The site on this target is mostly helical, and it poses a mixed chemical problem. I122, A126, I134, I141 and F144 offer greasy surface that a binder can cover. Around them sit polar and charged groups: K32, R115 and E116, then T127, T131 and N142. G129 and G138 have no side chains to grip. A binder has to bury the first group without leaving the second poorly matched.

The target is an ISL3 family transposase from Catenibacterium, perhaps one domain of it: MRNQYFPGAVLLCDSFHVIKNINKVLDDIRIKVGKRYQKDSTEYYLLKKFHFLILKNYNDIPFNKARYNKKLKRYIDYHQLLEIILSIDKELTEAYNLKEQYIAFNHYANSETCREWLSRIIQEYATSGITGFISLSGTLINWFDEICAS

The binder is a 65-residue minibinder whose two helices, helix 1 and helix 2, face the site: MRSEEERRSDEERKRALVRQAQQLASMILELIRGGGDPELVKELRRRFNRVAFMLAKVEDRMRAQ

Predicted complex (target, then binder):
């Protein structure tokens, strides 16, 4: 793959870089949510220690054996941890679901489904009410043809 | 302490900007799907970017309170 700058700009339009930008927005929301909690709170602990679960593609989260978590005082695995972490904040949950929509598009879209599917994602992002995702919908619009050609 | 009127005004402005973004995205997507005028697409995209910028400013103001 030729890695080349457009005149006057650095813009990477492949799916890897789109996903990286989406995860940046998602992580910024996680950080914002964490700032609302005391540093010794359970919520802060979960958002900080297990943030890697939010940034990992859902299908890549391993099925681990439940282990005792001292802060939660219960046995818990990664999928249960993710569910608890997302439940801390509705905007965080929505942002996570918006990320997973693009992940599914990236894995399963083909030349016949790409334009309609990407159009739906752009509309979901634009109507989300989450500023970072509204901005990302503009990025997807700008590179619509390029994303569907890859 | 911010006034209830100021907070309500910011929320109304946010809702209006989200609606504008939705309308612009829908119009742009219809043109892209139908092979519409690329100059019109560029103009609508510029409007979309301005709406997104204004939305970020409103959200920053609401958060700073």
């Amino acid at each position: 793959m030729r890695n080349q700058y457009f005149p006057g700009a650095v813009l990477l339009c492949d799916s890897f870089h789109v996903i990286k930008n989406i995860n940046k927005v998602l992580d910024d929301i996680r950080i914002k949510v964490g700032k609302r909690y005391q540093k010794d709170s359970t919520e802060y602990y979960l958002l900080k220690k297990f943030h890697f679960l939010i940034l990992k593609n859902y299908n890549d989260i391993p099925f681990n054996k439940a282990r005792y978590n001292k802060k939660l005082k219960r046995y818990i695995d990664y999928h249960q941890l993710l569910e608890i972490i997302l439940s801390i904040d509705k905007e965080l949950t929505e942002a996570y679901n918006l990320k997973e929509q693009y992940i599914a598009f990236n894995h399963y879209a083909n030349s016949e489904t790409c334009r309609e599917w990407l159009s739906r994602i752009i509309q979901e992002y634009a109507t989300s009410g989450i500023t970072g995702f509204i901005s990302l919908s503009g990025t997807l619009i700008n590179w619509f043809d390029e994303i569907c050609a890859s | 302490m911010r006034s209830e009127e100021e907070r309500r005004s910011d929320e109304e402005r946010k809702r209006a900007l989200v609606r504008q973004a939705q309308q612009l995205a829908s119009m742009i997507l219809e043109l892209i799907r139908g092979g519409g005028d690329p100059e019109l697409v560029k103009e609508l995209r510029r409007r979309f970017n301005r709406v997104a910028f204004m939305l970020a400013k409103v959200e920053d103001r609401m958060r700073a309170q």

Every structure here, and every shift in binding, is a computer model's prediction and not a measurement. Each mutant is built on the template, meaning the best design so far.

## Mutant 1: K14R and R33L

Both swaps are on helix 1. K14 only grazes the target's G129, while R33 forms a salt bridge with the target's E116. Computed for K14R with R33L: tighter binding to the target. The pair becomes the template. R14 still just brushes G129, and L33 gives up the salt bridge to pack against R115. A likely reason is that leucine no longer places a positive charge near R115, though the two swaps are not separated.

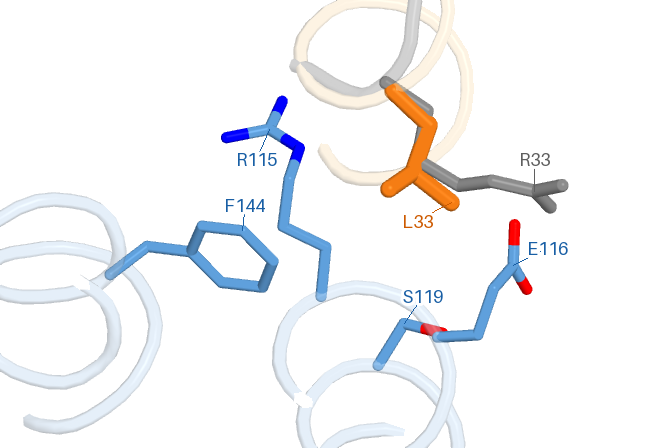
Close-up of R33L with target residues R115, E116, S119 and F144; the old side chain is gray, the new one orange and the target blue. The close-ups each come from a single predicted structure, whose polar contacts are dashed; the text follows the consensus of the predictions, so the two can differ.

## Mutant 2: R14T, L29F, F48L and E59T

On helix 1, R14 skims G129 and L29 packs against S119, I122, Q123 and F144. On helix 2, F48 covers S137 and G138, and E59 hydrogen-bonds to T131. The four-swap variant is set against the template, and its predicted binding is found to be far inferior. The template stays. The model finds no dependable placement for this binder, so the new contacts can't be read. Both polar swaps remove a charge and two core side chains change shape, but the loss can't be assigned to any one of them.

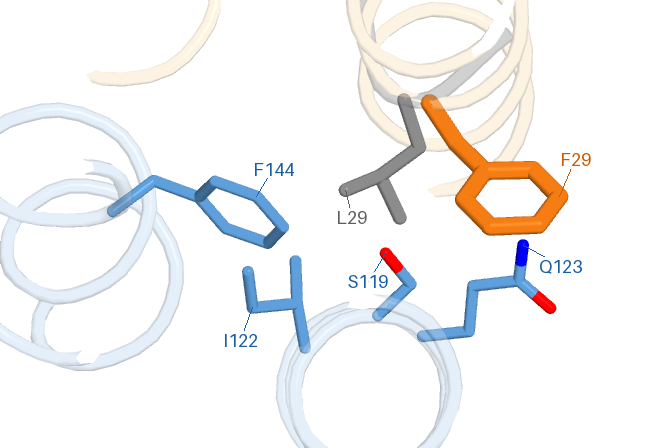
Close-up of L29F with target residues S119, I122, Q123 and F144.

## Mutant 3: R14A, I28L, L29M and N49H

R14 and L29 are as before. I28, also on helix 1, packs on I141, and N49 on helix 2 lightly meets N142. Note: this combination is expected to weaken the complex with the target severely. It is dropped. Again the predicted pose is too uncertain to interpret. I28L and L29M keep the surface nonpolar, so greasiness alone may not be enough here; shape could matter too. The four swaps remain entangled.

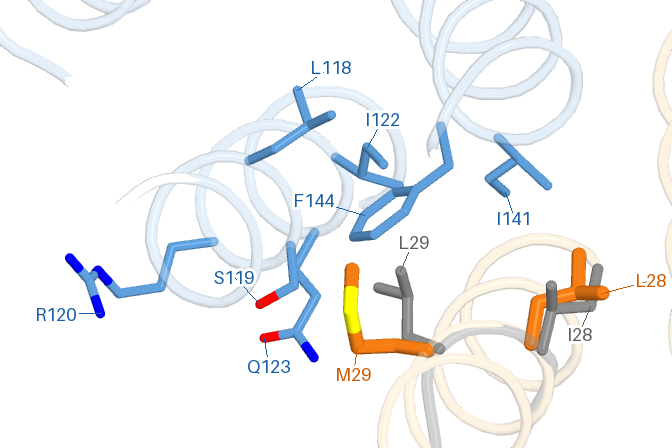
Close-up of L29M and I28L, the variant laid onto the earlier design's pose, with target residues L118, S119, R120, I122, Q123, I141 and F144.

## Mutant 4: Q22E and F48L

Q22 on helix 1 packs on T127, and F48 on helix 2 covers S137 and G138. Bottom line on Q22E with F48L: poorer predicted binding. The template is unchanged. E22 still packs on T127, whereas L48 makes only faint contact with S137, G138 and I141. A52 picks up S135. The smaller side chain at 48 probably fills less of the surface, though Q22E may contribute to the loss.

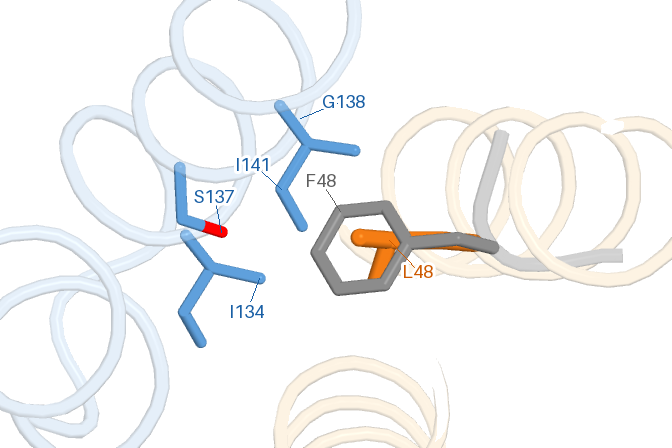
Close-up of F48L with target residues I134, S137, G138 and I141.

## Mutant 5: L29A and A56S

L29 packs on S119, I122, Q123 and F144 from helix 1; A56, on helix 2, lies lightly against T131. The L29A, A56S variant's affinity for the target is estimated to be lower than that of the template, which is kept. No trustworthy pose emerges to show what replaces those contacts. Alanine is much smaller than leucine and would be expected to cover less nonpolar surface, but A56S could also play a part.

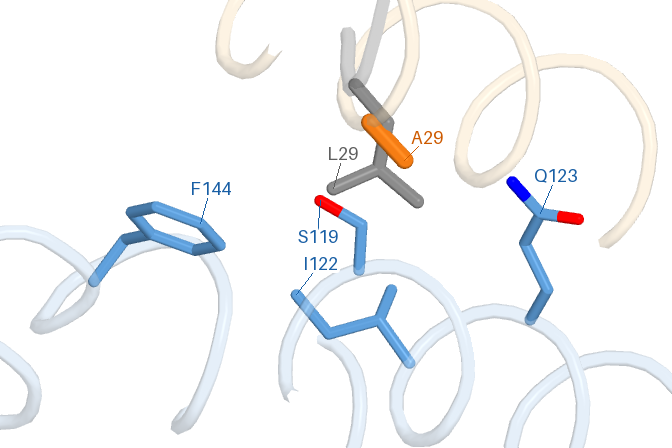
Close-up of L29A with target residues S119, I122, Q123 and F144.

## Mutant 6: R45K and A56E

Both positions are on helix 2. R45 packs on I141 and hydrogen-bonds to its backbone, while A56 touches T131 lightly. Scored R45K with A56E. Predicted verdict: gain. Both swaps enter the template. K45 keeps the packing on I141 without the hydrogen bond, and E56 gains one to S135. That new polar contact may help offset the lost one, but neither swap is tested alone.

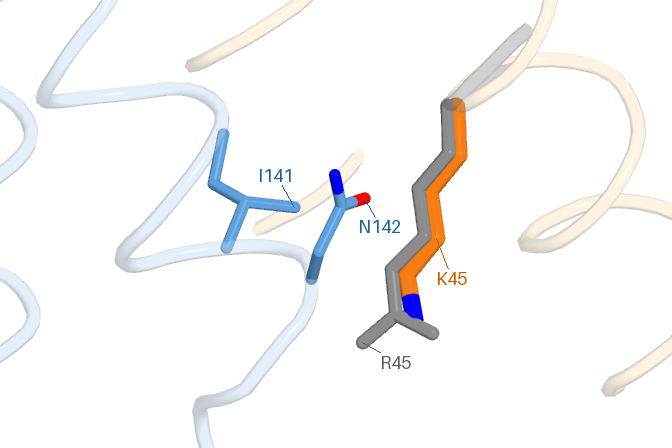
Close-up of R45K with target residues I141 and N142.

## Mutant 7: A25W, L33E, K45Y and A52S

On helix 1, A25 lightly meets Q123, A126 and I141, and L33 packs on R115. On helix 2, K45 packs on I141 and A52 skims S135. Computed for this set: weaker binding to the target. It isn't carried forward. The binder is now placed elsewhere: W25 packs on the target's N23 and L55, E33 hydrogen-bonds to Y78 and packs on F52, Y45 grazes L55, and S52 packs on F16 and K20. With the whole pose changed, the result says little about any single swap at the original site.

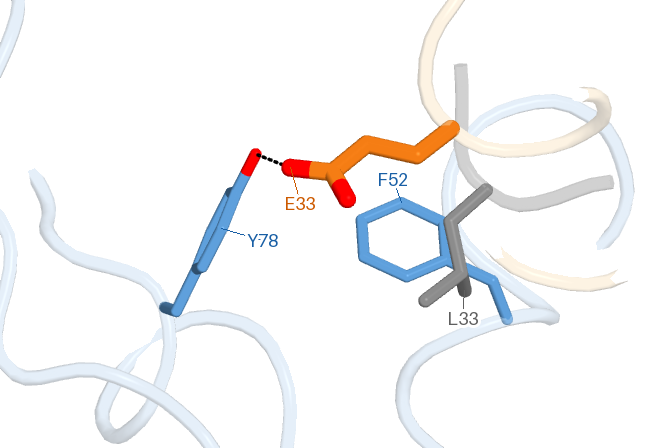
Close-up of L33E, the old binder laid onto the new pose, with target residues F52 and Y78.

## Mutant 8: E59D

E59 on helix 2 packs on T131 and hydrogen-bonds to it. The E59D variant is set against the template, and its predicted binding to the target is found to be superior. E59D is carried forward. D59 preserves both contacts, and R14 on helix 1 now hydrogen-bonds to T131 as well. The shorter acid keeps the charge and may leave more room for R14 to share the threonine.

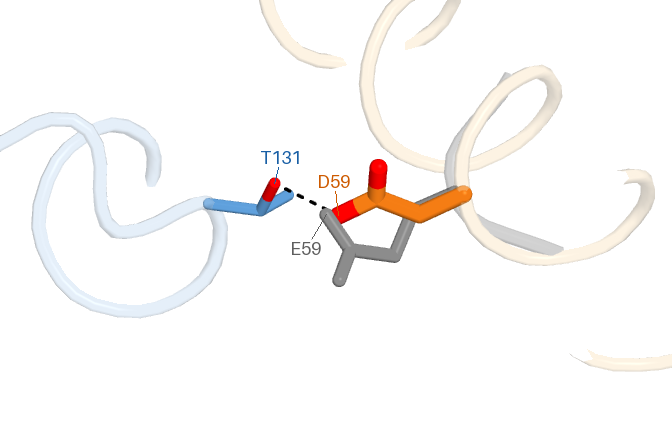
Close-up of E59D with target residue T131.

## Mutant 9: L33K and F48W

L33 on helix 1 packs on R115. F48 on helix 2 covers I134, S137 and G138. Note: L33K with F48W is expected to weaken the complex with the target by a large margin. The template stands. No reliable pose is available to show the new contacts. Lysine would bring a positive charge back near R115, a plausible penalty, while tryptophan is a bulkier occupant at 48. Which of them matters more is unresolved.

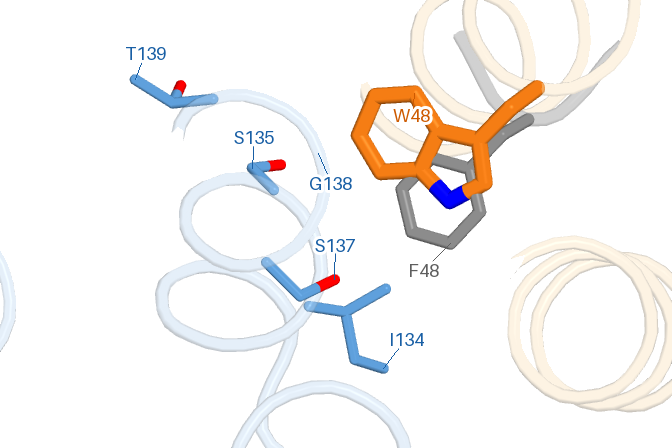
Close-up of F48W with target residues I134, S135, S137, G138 and T139.

## Mutant 10: R14H and F48L

R14 hydrogen-bonds to T131 and to the backbone of G129; F48 packs on I134, S137 and G138. Bottom line on R14H with F48L: much poorer predicted binding. Neither swap is kept. H14 retains only a light touch on G129, and L48 reaches only G138. Contacts thin out at both positions, which fits the drop, but the pair can't show how it divides between them.

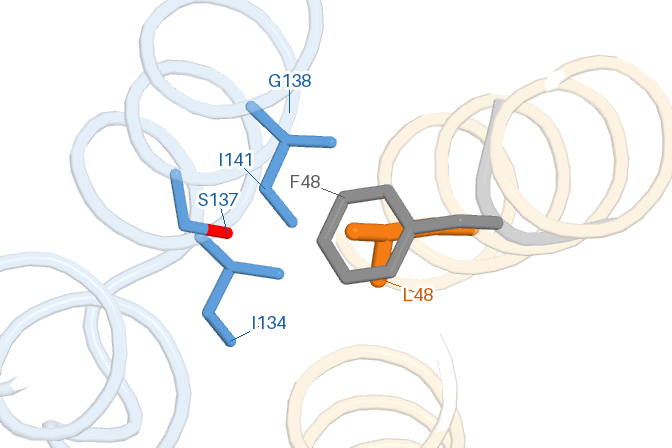
Close-up of F48L with target residues I134, S137, G138 and I141.

## Mutant 11: Q22F, I28G, L29G and F48D

Three swaps fall on helix 1, where Q22 packs on T127, I28 on I141, and L29 on S119, I122, Q123 and F144. The fourth replaces F48, which covers I134, S137 and G138 from helix 2. This variant's affinity for the target is estimated to be far lower than that of the template, which remains in place. The model offers no pose worth reading. Two glycines and an aspartate strip out nonpolar side chains, so a loss of greasy cover is the likely theme, with no single swap isolated.

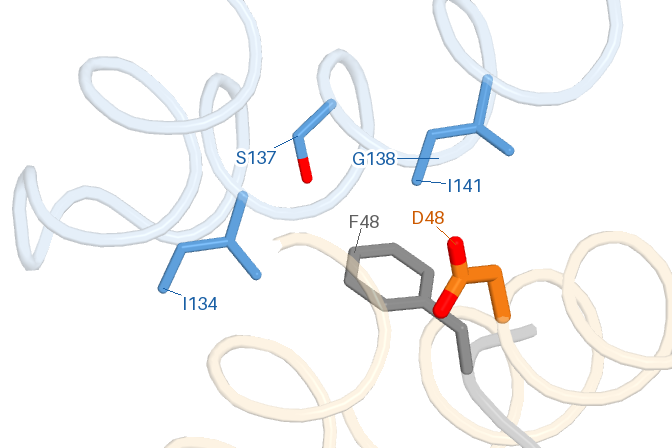
Close-up of F48D with target residues I134, S137, G138 and I141.

## Mutant 12: F48M

F48 is changed alone this time, from the same contacts with I134, S137 and G138. Scored F48M. Predicted verdict: neutral. The template keeps phenylalanine. M48 packs only on G138, while A52 gains packing on S135. Methionine is also large and nonpolar, which may be why it is tolerated; an aromatic ring doesn't seem essential here.

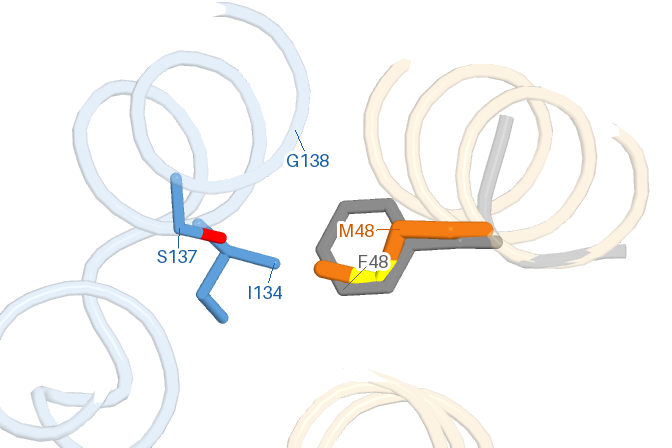
Close-up of F48M with target residues I134, S137 and G138.

## Mutant 13: A25V

A25 sits on helix 1, lightly touching A126 and I141. Computed for A25V: tighter binding to the target. Valine joins the template. V25 now packs properly on both residues, although L29 loses its packing on F144. The modest increase in nonpolar bulk probably covers the neighboring greasy surface better.

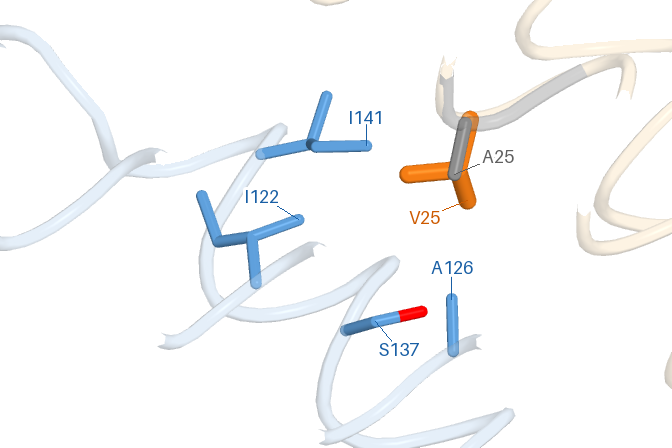
Close-up of A25V with target residues I122, A126, S137 and I141.

## Mutant 14: R2I, D10L, M54Q and R63Q

None of these residues has a steady contact with the target in the template. R2 is in the N-terminal loop, D10 on helix 1, and M54 and R63 on helix 2. The four-swap variant is set against the template, and its predicted binding is found to be superior. All four are carried forward. Only Q63 gains anything visible, a light touch on K32. Removing a positive charge near that lysine may help, but the contacts don't explain the gain as a whole.

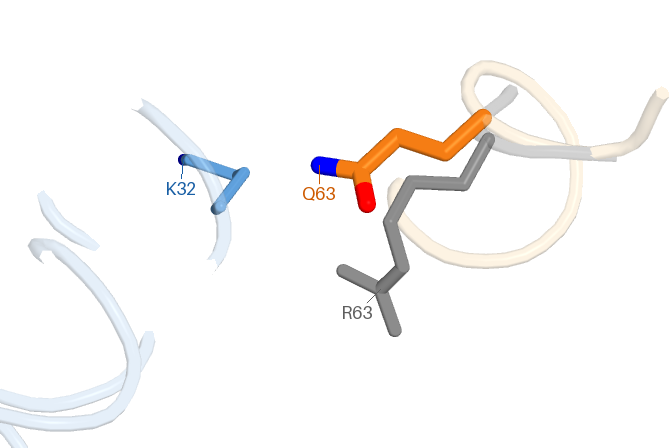
Close-up of R63Q with target residue K32.

## Mutant 15: R14W

R14 hydrogen-bonds to T131 and to the backbone of G129. Note: R14W is expected to leave the complex with the target essentially unchanged. Arginine stays in the template. W14 packs on G129 and keeps a hydrogen bond to T131. Q22 also gains one to the backbone of A126, and E56 one to S135. The large aromatic surface may make up for the lost charge.

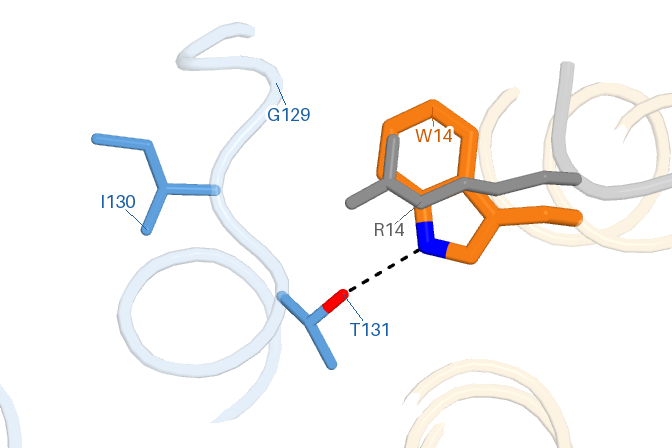
Close-up of R14W with target residues G129, I130 and T131.

## Mutant 16: L29V and L55F

L29 on helix 1 packs on S119, I122 and Q123; L55 on helix 2 packs on T131 and I134. Bottom line on L29V with L55F: poorer predicted binding. The template holds. V29 reaches only S119, while F55 adds G129 to its previous contacts. Elsewhere, R14 loses its hydrogen bond to T131, V18 its packing on I134, and V25 its packing on I141. Valine's smaller size plausibly explains the thinner contact at 29, but not necessarily the whole loss.

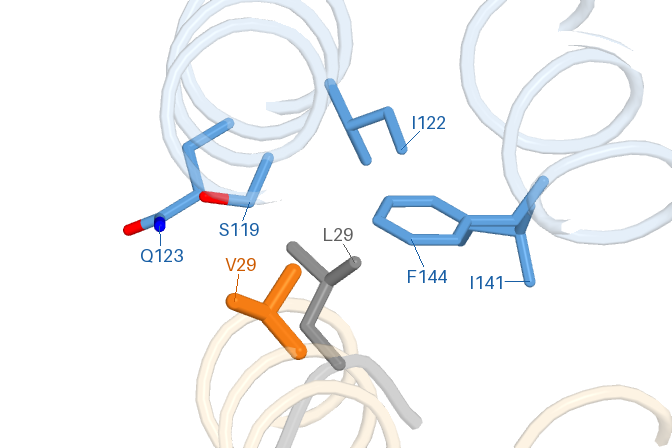
Close-up of L29V with target residues S119, I122, Q123, I141 and F144.

## Mutant 17: R14F, Q20E, P38K and F48L

R14 makes its two hydrogen bonds, and F48 packs on I134 and G138. Q20 on helix 1 and P38 on helix 2 have no steady contact. This variant's affinity for the target is estimated to be lower than that of the template, so none of the four is adopted. F14 only brushes G129 and T131, and L48 keeps G138 alone. Phenylalanine can't replace arginine's side-chain hydrogen bonds, a likely part of the cost.

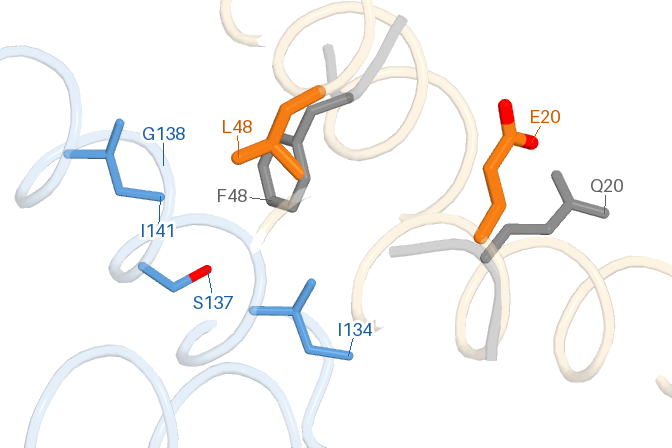
Close-up of F48L and Q20E with target residues I134, S137, G138 and I141.

## Mutant 18: L29F

L29 is swapped alone, starting from its packing on S119, I122 and Q123. Scored L29F. Predicted verdict: a large loss. Leucine stays. F29 actually touches more, packing on S119, I122, I141 and F144. But V18 loses I134, V25 loses I141, and the backbone hydrogen bond from I32 to R115 disappears. The bulkier ring probably disturbs its neighbors more than its own contacts repay.

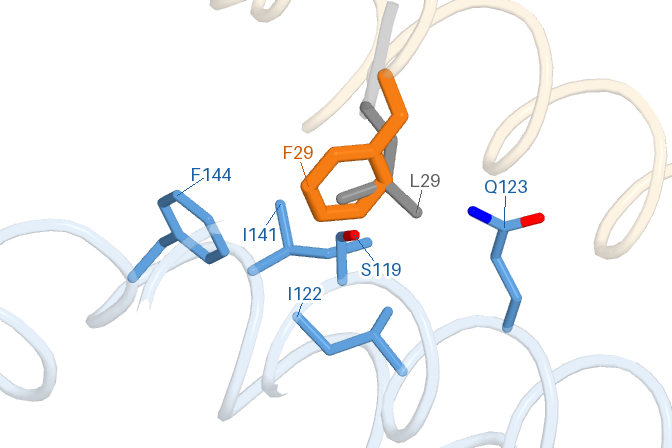
Close-up of L29F with target residues S119, I122, Q123, I141 and F144.

## What this target wants

The best design overall is the template set by mutant 14, predicted to bind far better than the starting design: MISEEERRSLEERRRALVRQAQQLVSMILELILGGGDPELVKELKRRFNRVAFQLEKVDDRMQAQ

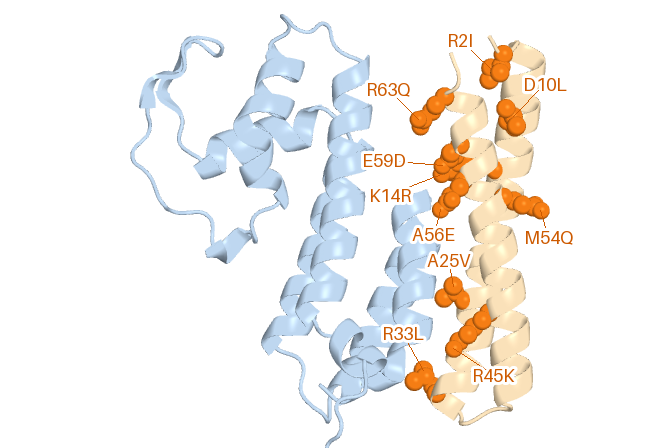
The whole final complex, with the target pale blue, the binder pale orange and the side chains that differ from the start shown as orange spheres.

The predictions favor a nonpolar core shared by both helices. Position 29 wants leucine: phenylalanine fails there on its own, and methionine, alanine, glycine and valine all appear in losing combinations. Position 25 favors valine over alanine. Position 48 needs a large nonpolar side chain; phenylalanine and methionine are about equal, while leucine, tryptophan and aspartate occur only in losing sets. I28 and L55 support this core, though no swap isolates either one.

Around the core, T131 rewards polar partners. Aspartate is favored over glutamate at 59, and position 14 accepts arginine or tryptophan, while its smaller replacements and phenylalanine are seen only in losing company. Leucine at 33 and lysine at 45 belong to improved designs, but both arrived with other swaps.

What to avoid is extra bulk at 29 and, more tentatively, shrinking or charging the core or placing positive charge near R115 and K32. Whether any of these designs really binds remains unknown.